# Substitutions in a minibinder against a beta-lactamase hydrolase-like protein

The target was the beta-lactamase hydrolase-like protein phosphatase-like domain-containing protein from Betaproteobacteria.

Target sequence: MAILKLDEHLYISPQLTKADAEQIAQLGIKTVICNRPDREEESQPDFSQIKQWLEQAGVTGFHHQPVTARDIQKHDVEAFQQLIGQAEYPVLAYCRTGTRCSLLWGFRRAAEGMPVDEIIRRAEAAGVNLENFRTRLEDAAAKP

Starting binder sequence: GAAALQTRAALQLENLLEHAEEEGERDNPAYREAQRLLRRVRAVPIGPSAASQRRAAARLRVLERRVTRLVRRYSRGFRPRERERRRTGLPRRR

In silico complex, binder last:
Amino acid sequence: MAILKLDEHLYISPQLTKADAEQIAQLGIKTVICNRPDREEESQPDFSQIKQWLEQAGVTGFHHQPVTARDIQKHDVEAFQQLIGQAEYPVLAYCRTGTRCSLLWGFRRAAEGMPVDEIIRRAEAAGVNLENFRTRLEDAAAKP
Amino acid sequence: GAAALQTRAALQLENLLEHAEEEGERDNPAYREAQRLLRRVRAVPIGPSAASQRRAAARLRVLERRVTRLVRRYSRGFRPRERERRRTGLPRRR
């Protein structure tokens, strides 16, 4: 089961499919944020298709904030934080592997003073390995 | 269970592949090794019987140990190269 809780009110997942709709309904997810650009892979359902499937599961908020992990900037972190702060809870964010969503969350938490080791540990518990981003997380902690 | 182990191992390898692709590290030996290991992880059959489930889980635990070692090795090798590229100002390869 790949939809896992990362923080209060926030779940993350790899790429969603139609099969995830039942679990999303059971978790009571109200808002979905997609951090993945459309058409990264031929078999990838695009965001409009995900929206169509998940409206039937009770999701009412849908936001597309595409990023790549390499190009995440401070303004992307701030935009993600704003989306979550205004969302109906709980929120589910997804991308290809959950990495981009977890980084957006992790950069904010680092800037707020959460130790980088703790950020990496929490992401790992939610199925995402952020070890390769340690230097960038440390930079975020040093320059909030 | 066996299906959860398979999913977890595969996701770790997908994380490595994604990172390597974004950072221009496709020529890193760990990239091809991760591709091969991902195929092996996905190929483990998980049948409905208890015996099949136990065999799959045992196989996947062995594979997961290999996945963990590969991911650690990639991370150690990548970080020194990343720091060197940042220090010199050279753009990342695509």
């Amino acid at each position: 089961m790949a939809i896992l809780k990362l923080d209060e009110h926030l779940y993350i997942s790899p790429q969603l499919t139609k099969a995830d709709a039942e679990q999303i309904a059971q978790l009571g997810i109200k808002t979905v944020i997609c951090n993945r650009p459309d058409r990264e892979e031929e078999s990838q359902p695009d965001f409009s298709q995900i929206k169509q499937w998940l409206e039937q599961a009770g999701v009412t908020g849908f936001h597309h904030q595409p990023v790549t992990a390499r190009d995440i900037q401070k303004h992307d972190v701030e935009a993600f934080q704003q989306l979550i702060g205004q969302a109906e809870y709980p929120v589910l964010a997804y991308c290809r592997t959950g990495t981009r969503c977890s980084l957006l969350w992790g950069f904010r938490r680092a800037a707020e003073g959460m130790p980088v080791d703790e950020i990496i540990r929490r992401a790992e518990a939610a199925g995402v390995n952020l070890e390769n981003f340690r230097t960038r997380l440390e930079d975020a902690a040093a320059k909030p | 269970g066996a299906a959860a182990l398979q999913t977890r191992a595969a996701l770790q390898l997908e994380n490595l592949l994604e990172h390597a692709e974004e950072e221009g590290e496709r020529d890193n030996p760990a990239y091809r090794e991760a591709q091969r290991l991902l195929r092996r992880v996905r190929a483990v059959p998980i049948g409905p019987s208890a015996a099949s489930q136990r065999r799959a889980a045992a196989r996947l635990r062995v594979l997961e140990r290999r996945v963990t070692r590969l991911v650690r090795r990639y991370s150690r090798g990548f970080r020194p190269r990343e720091r060197e590229r940042r220090r010199t100002g050279l753009p990342r390869r695509r």

Nothing was measured at the bench; all structures and effects on binding were computed by a model.

## V62->A

V62, in helix 3 of the binder, had no persistent contact with the target. The modeled complex suggested that V62->A did not change binding relative to the parent, here the starting design. Alanine also stayed clear of the target, so the shorter side chain probably cost the interface nothing. The parent was retained.

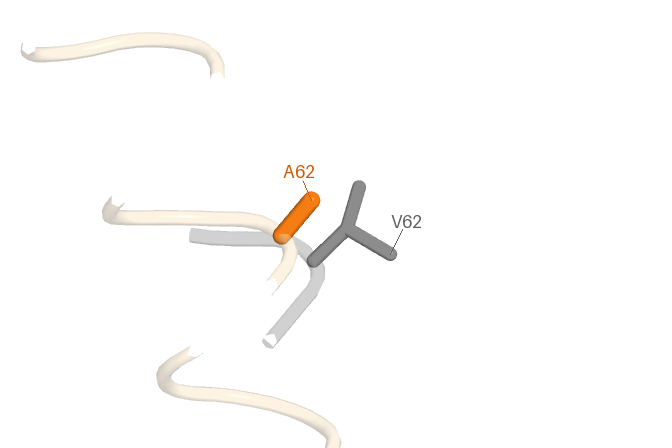
V62->A, with the old side chain gray and the new one orange; target residues, blue in close-ups, were too distant to draw. In every panel, a dashed line is a polar contact in that particular model; the text counts only contacts that most of the models share.

## E18->D, E22->K and Y74->F

In helix 1, binder E18 lay against target R96 and T97, hydrogen-bonded to T97 and formed a salt bridge with R100. Binder E22 also paired with R100 and hydrogen-bonded to the target backbone at A69 and R70, while Y74 in helix 3 rested on target N132. With E18->D, E22->K and Y74->F, the predicted interaction lost much of the parent's strength.

The mutant could not be placed reliably on the target and was dropped. Shortening one acid and reversing the charge of the other plausibly spoiled the match to an arginine-rich surface, although the substitutions were not tested separately.

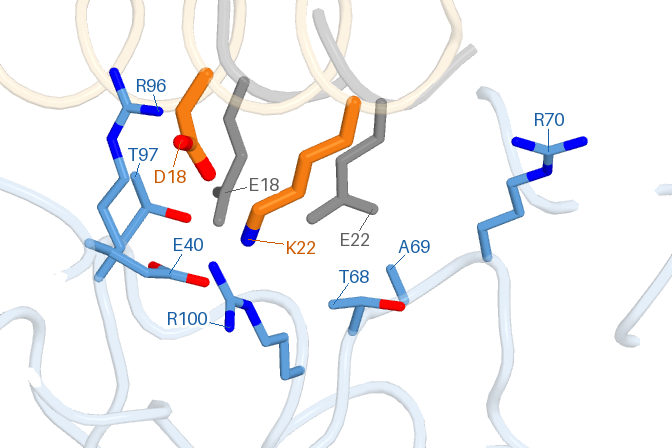
E18->D and E22->K, with the mutant overlaid on the parent's pose, beside target E40, T68, A69, R70, R96, T97 and R100.

## V71->I

Binder V71, in helix 3, only grazed target N129. The prediction flagged V71->I for a possible loss of affinity. Isoleucine made no lasting target contact, and binder loop residue R92 lost its packing against target R70. The extra carbon may have disturbed the seating of the helix, but the local contacts did not explain the loss. Valine was kept.

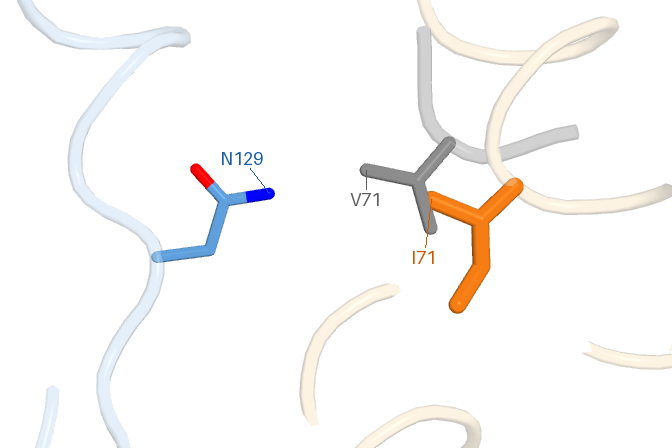
V71->I beside target N129.

## H19->S, S75->K and R79->N

Binder H19, in helix 1, sat against target N132 and F133. In helix 3, S75 hydrogen-bonded to target N132, and R79 engaged target E131 through a salt bridge and a hydrogen bond to its backbone, while lying near the like-charged target R134. Together, H19->S, S75->K and R79->N were predicted to be highly detrimental to binding.

No dependable bound arrangement emerged, and the parent stood. Removing a ring, replacing a small hydroxyl side chain with a long cation and giving up a charge pair probably undermined the hold on target residues 131 to 133. The share of each was unknown.

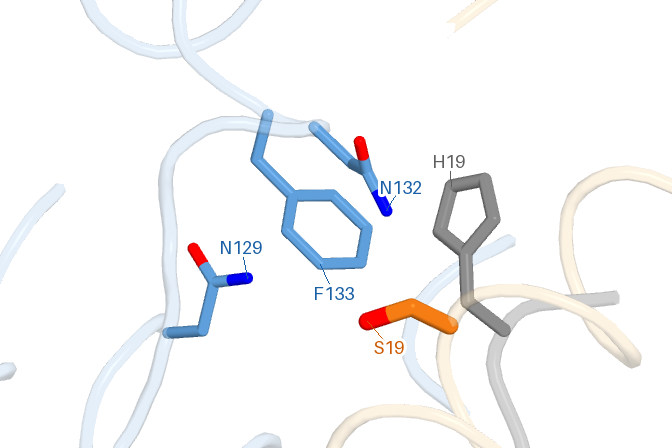
H19->S with target N129, N132 and F133.

## H19->F, E21->Q and F78->Y

Binder H19 contacted target N132 and F133, E21 on the same helix formed a salt bridge with target R96, and F78 in helix 3 brushed target N132. The combination of H19->F, E21->Q and F78->Y weakened computed binding.

F19 kept the histidine's packing partners and Y78 remained marginal, but Q21 no longer engaged the target. The binder also shifted, and its R92 came away from target R70. Loss of the charge pair with R96 was a plausible cause, though not an isolated one. The mutant was set aside.

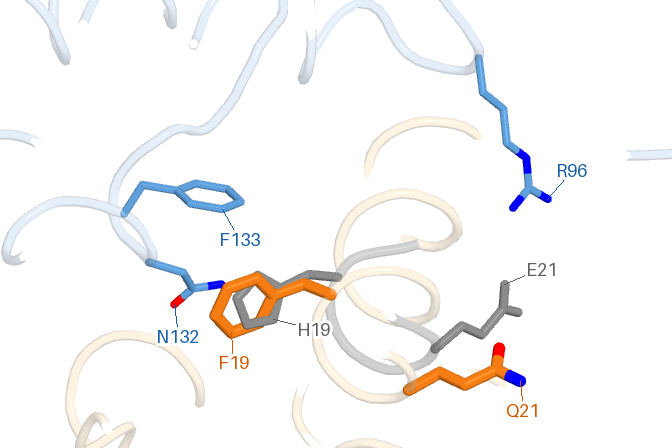
H19->F and E21->Q with target R96, N132 and F133.

## N15->Q, H19->F and V62->A

Binder N15, in helix 1, hydrogen-bonded to target T97 and T99. Binder H19 lay on target N132 and F133, and V62 was outside the interface. For N15->Q, H19->F and V62->A, the call on predicted binding was far better, and this mutant became the parent.

Q15 hydrogen-bonded to the target backbone at T97, G127 and N129 and packed against T97 and V128. F19 retained the histidine's partners, and A62 made no contact. The gain came although binder E22 lost its salt bridge with target R100, and binder R92 its packing against target R70.

Glutamine's extra methylene may have let the amide span the backbone groups of neighboring target loops. That reading fitted the new contacts and the neutral result for V62->A alone, but a contribution from F19 could not be separated out.

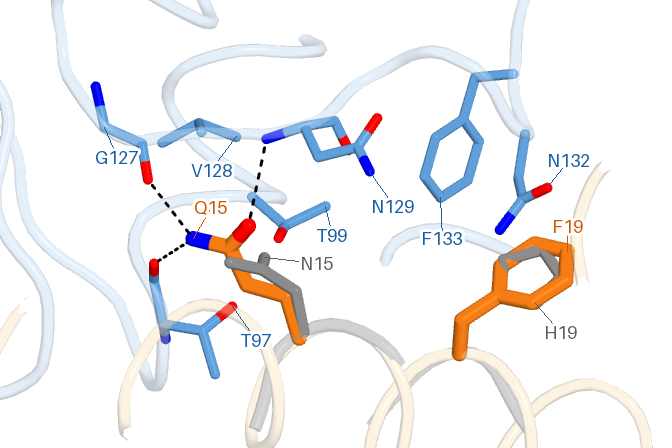
N15->Q and H19->F among target T97, T99, G127, V128, N129, N132 and F133.

## Q15->D

In the new parent, Q15 bonded to the backbone of target T97, G127 and N129 and nestled against T97 and V128. The modeled complex suggested that Q15->D greatly loosened binding. The mutant's position on the target was uncertain, and glutamine was kept.

Aspartate is shorter, is charged and cannot donate side-chain hydrogen bonds. Since the similarly sized asparagine had supported a defined complex in the starting design, the site probably required a neutral donor and penalized a partly buried charge.

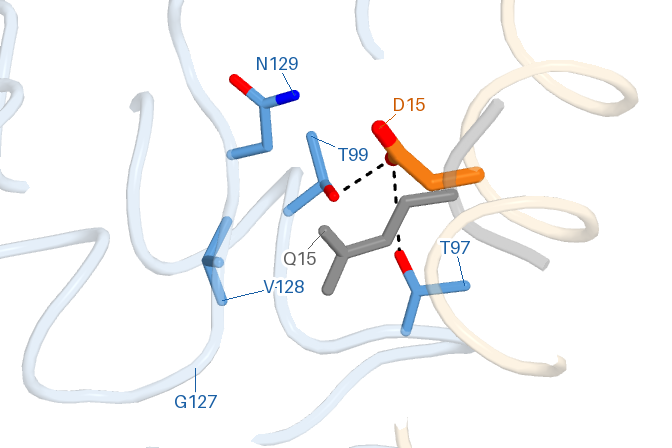
Q15->D with target T97, T99, G127, V128 and N129.

## F19->L, E22->D and F78->D

Binder F19 packed against target N132 and F133, E22 hydrogen-bonded to the backbone of target R70, and F78 lightly touched target N132. With F19->L, E22->D and F78->D, the predicted interaction kept about the strength of the parent.

L19 contacted only N132, D22 had a backbone hydrogen bond with R70, and D78 had no stable partner. An aromatic ring at position 19 thus appeared dispensable in this combination, perhaps because leucine still supplied a nonpolar surface. None of these substitutions was carried forward.

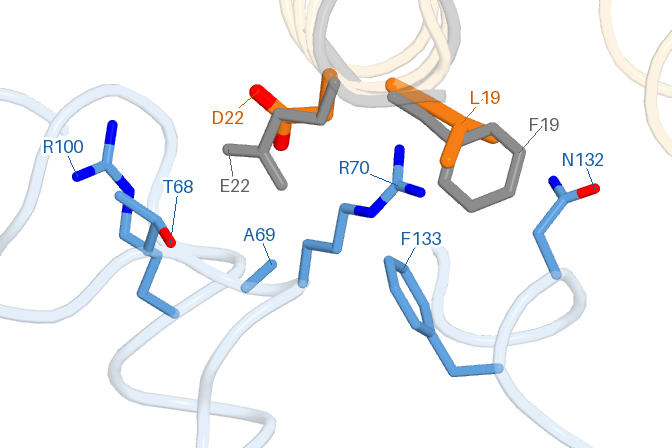
E22->D and F19->L with target T68, A69, R70, R100, N132 and F133.

## V67->I

Binder V67, in helix 3, did not consistently reach the target. V67->I was flagged as probably having no effect on predicted affinity. Isoleucine did not reach it either, and the small gain in bulk was apparently accommodated. The parent was unchanged.

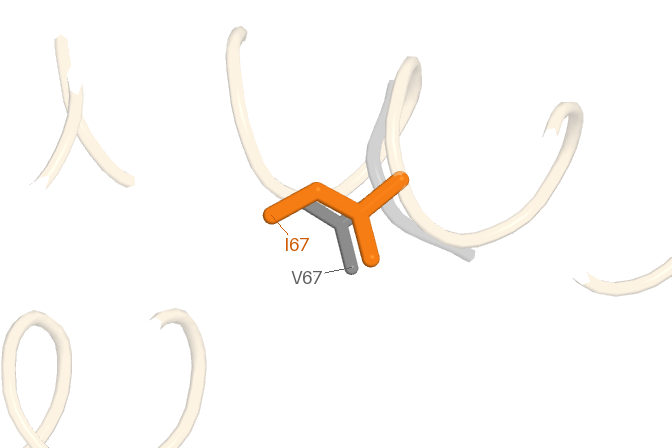
V67->I, with no target residue near enough to draw.

## E21->R, Y74->L and R83->L

Binder E21 formed a salt bridge with target R96. In helix 3, Y74 skimmed target N132 and R83 lay near the like-charged target R136. Relative to the parent, E21->R, Y74->L and R83->L were expected to be detrimental to binding.

R21 placed a positive charge beside R96, binder E18 lost its packing against that arginine, and neither leucine engaged the target. Turning attraction into repulsion probably outweighed any relief near R136. This agreed with the mutant containing E21->Q, although neither tested position 21 alone. The parent was retained.

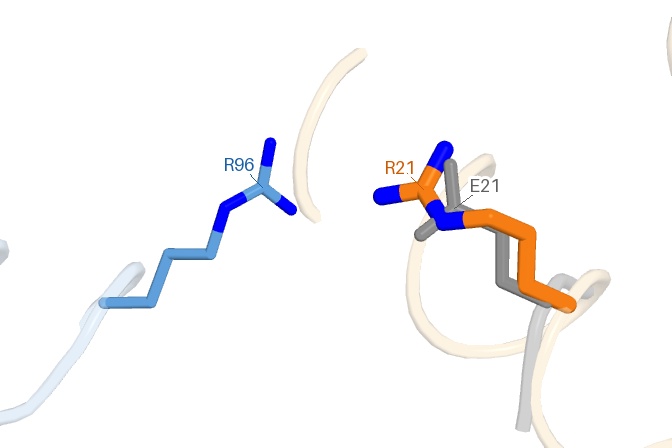
E21->R beside target R96.

## L90->R

L90, in the binder's C-terminal loop, had no regular partner on the target. L90->R left computed binding essentially as it was. Arginine found no lasting partner either, which likely explained the lack of effect, and it was not adopted.

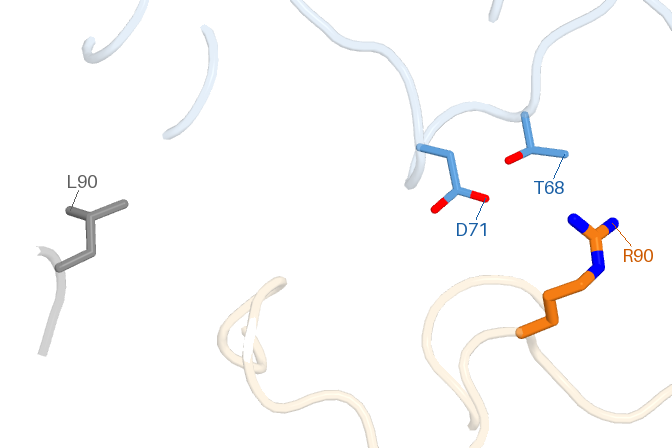
L90->R, with the parent overlaid on the mutant's pose, near target T68 and D71.

## E23->Q

Binder E23, in helix 1, formed a salt bridge with target R70. For E23->Q, the call was no appreciable difference in predicted binding. Glutamine lost that contact and the binder shifted on the target. The bridge may have contributed little, as is common for charge pairs exposed to water. Glutamate stayed in the parent.

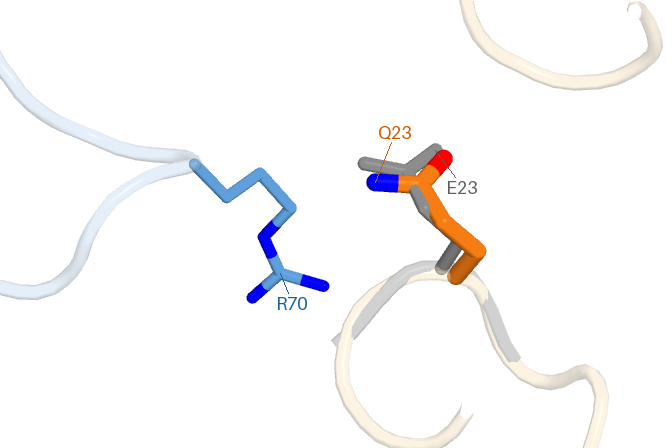
E23->Q beside target R70.

## P80->A

Binder P80 lay within helix 3 and made no sustained target contact. The modeled complex suggested that P80->A tightened binding, and the mutant became the parent.

Alanine itself remained off the target, but farther along the helix E82 gained a hydrogen bond and packing with target T135, and binder R86 also settled against T135. Proline lacks the backbone amide hydrogen used in helical bonding, whereas alanine favors helices. A more regular helix may therefore have brought these residues into position.

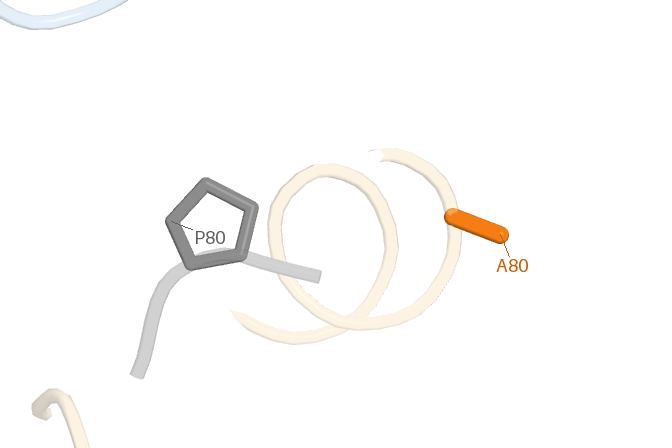
P80->A, with the previous binder overlaid on the new pose and no target residue within drawing distance.

## Y74->H, F78->V and R94->M

In this parent, Y74 grazed target N132 and F78 packed against it, while the binder's terminal R94 lay near the like-charged target R70. With Y74->H, F78->V and R94->M, the computed interaction held roughly the parent's strength.

H74 remained marginal, V78 still leaned on N132, and M94 just reached target D139. Binder E22 regained its salt bridge with target R100. Neither that bridge nor the removal of a repulsion brought a net gain, possibly because the effects were small or offset. The mutant was not taken forward.

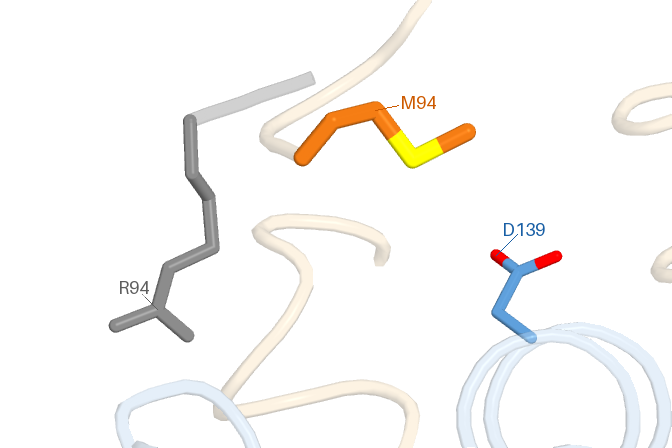
R94->M, with the parent overlaid on the mutant's pose, near target D139.

## P48->S

P48 occupied a binder loop away from the interface. The prediction flagged P48->S as a likely neutral change for affinity. Serine made no target contact, and proline was kept. Unlike P80, this proline did not interrupt a helix that met the target, which may explain the different result.

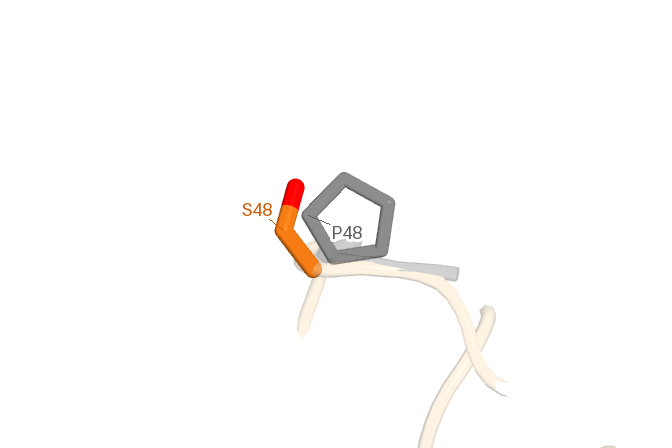
P48->S, with no target residue close enough to show.

## A9->L, D27->R and L90->R

Binder A9, in helix 1, and the loop residues D27 and L90 all lacked stable target contacts. A9->L, D27->R and L90->R were together predicted to be neutral for binding. None of the new side chains engaged the target, although binder E22 gained packing against target A69. That addition was apparently too minor to matter, and the parent stood.

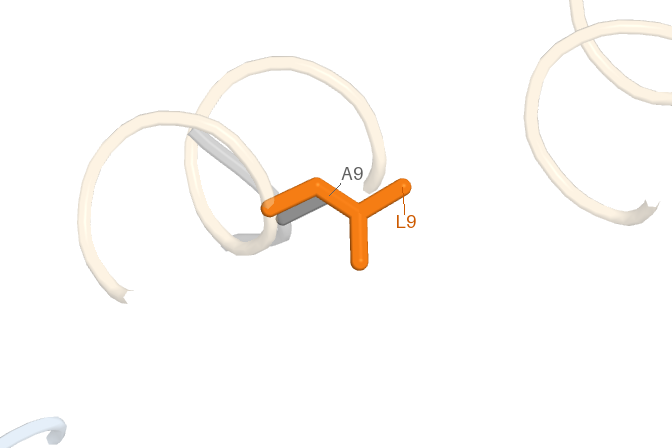
A9->L, with no target residue in drawing range.

## E64->R

Binder E64, in helix 3, had no persistent target partner. E64->R left modeled binding about the same. Arginine also stayed off the target, while binder R94 gained a backbone hydrogen bond with target R70. The charge reversal was probably too remote to count, and a bond from the chain's end may have been worth little. The substitution was not kept.

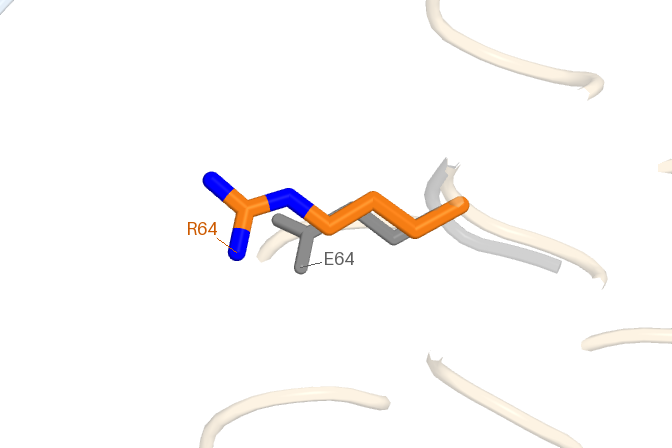
E64->R, with no target residue near enough to appear.

## Final design and what the predictions favored

The best design carried N15->Q, H19->F, V62->A and P80->A. Its predicted binding was far better than that of the starting design, and its interface was modeled with confidence.

Final binder sequence: GAAALQTRAALQLEQLLEFAEEEGERDNPAYREAQRLLRRVRAVPIGPSAASQRRAAARLRALERRVTRLVRRYSRGFRARERERRRTGLPRRR

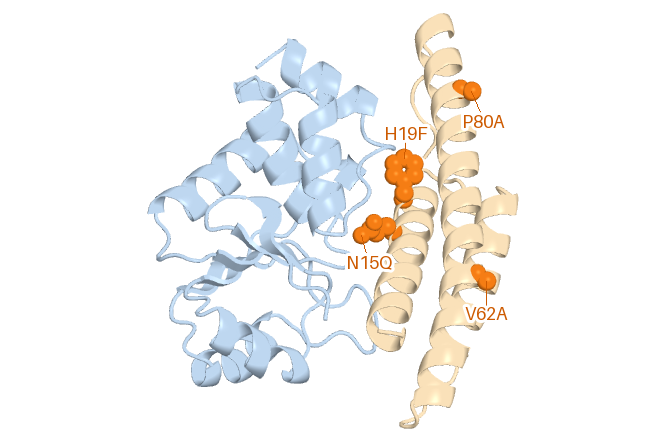
The whole final complex, with the target pale blue, the binder pale orange and side chains that differed from the start as orange spheres.

The predictions favored an interface built mainly on binder helix 1. Position 15 suited a neutral amide, with glutamine reaching the target backbone at T97, G127 and N129. Nearby, binder L11 supplied nonpolar packing against target P14 and T97. Acidic side chains matched the target's arginines: binder E14 and E21 paired with R96, and E18 with R100, although L11 and E14 were never varied. Position 19 suited a bulky side chain against target N132, with leucine tolerated in place of phenylalanine. Beside target R70 the demands seemed looser, as binder position 22 accepted aspartate in a combined mutant and position 23 accepted glutamine.

On helix 3, the favored design had a small hydrogen-bonding S75 and a nonpolar residue 78 against target N132, and a positive R79 against target E131. Alanine in place of proline at position 80 accompanied contacts from binder E82 and R86 to target T135, with R86 also pairing with target D139.

The predictions argued directly against aspartate at binder position 15, isoleucine at 71 and proline at 80. On the less specific evidence of combined substitutions, they also disfavored removing the negative charge at 21, shortening E18 while making position 22 positive, and replacing the residues at 19, 75 and 79 together with side chains of different size and charge.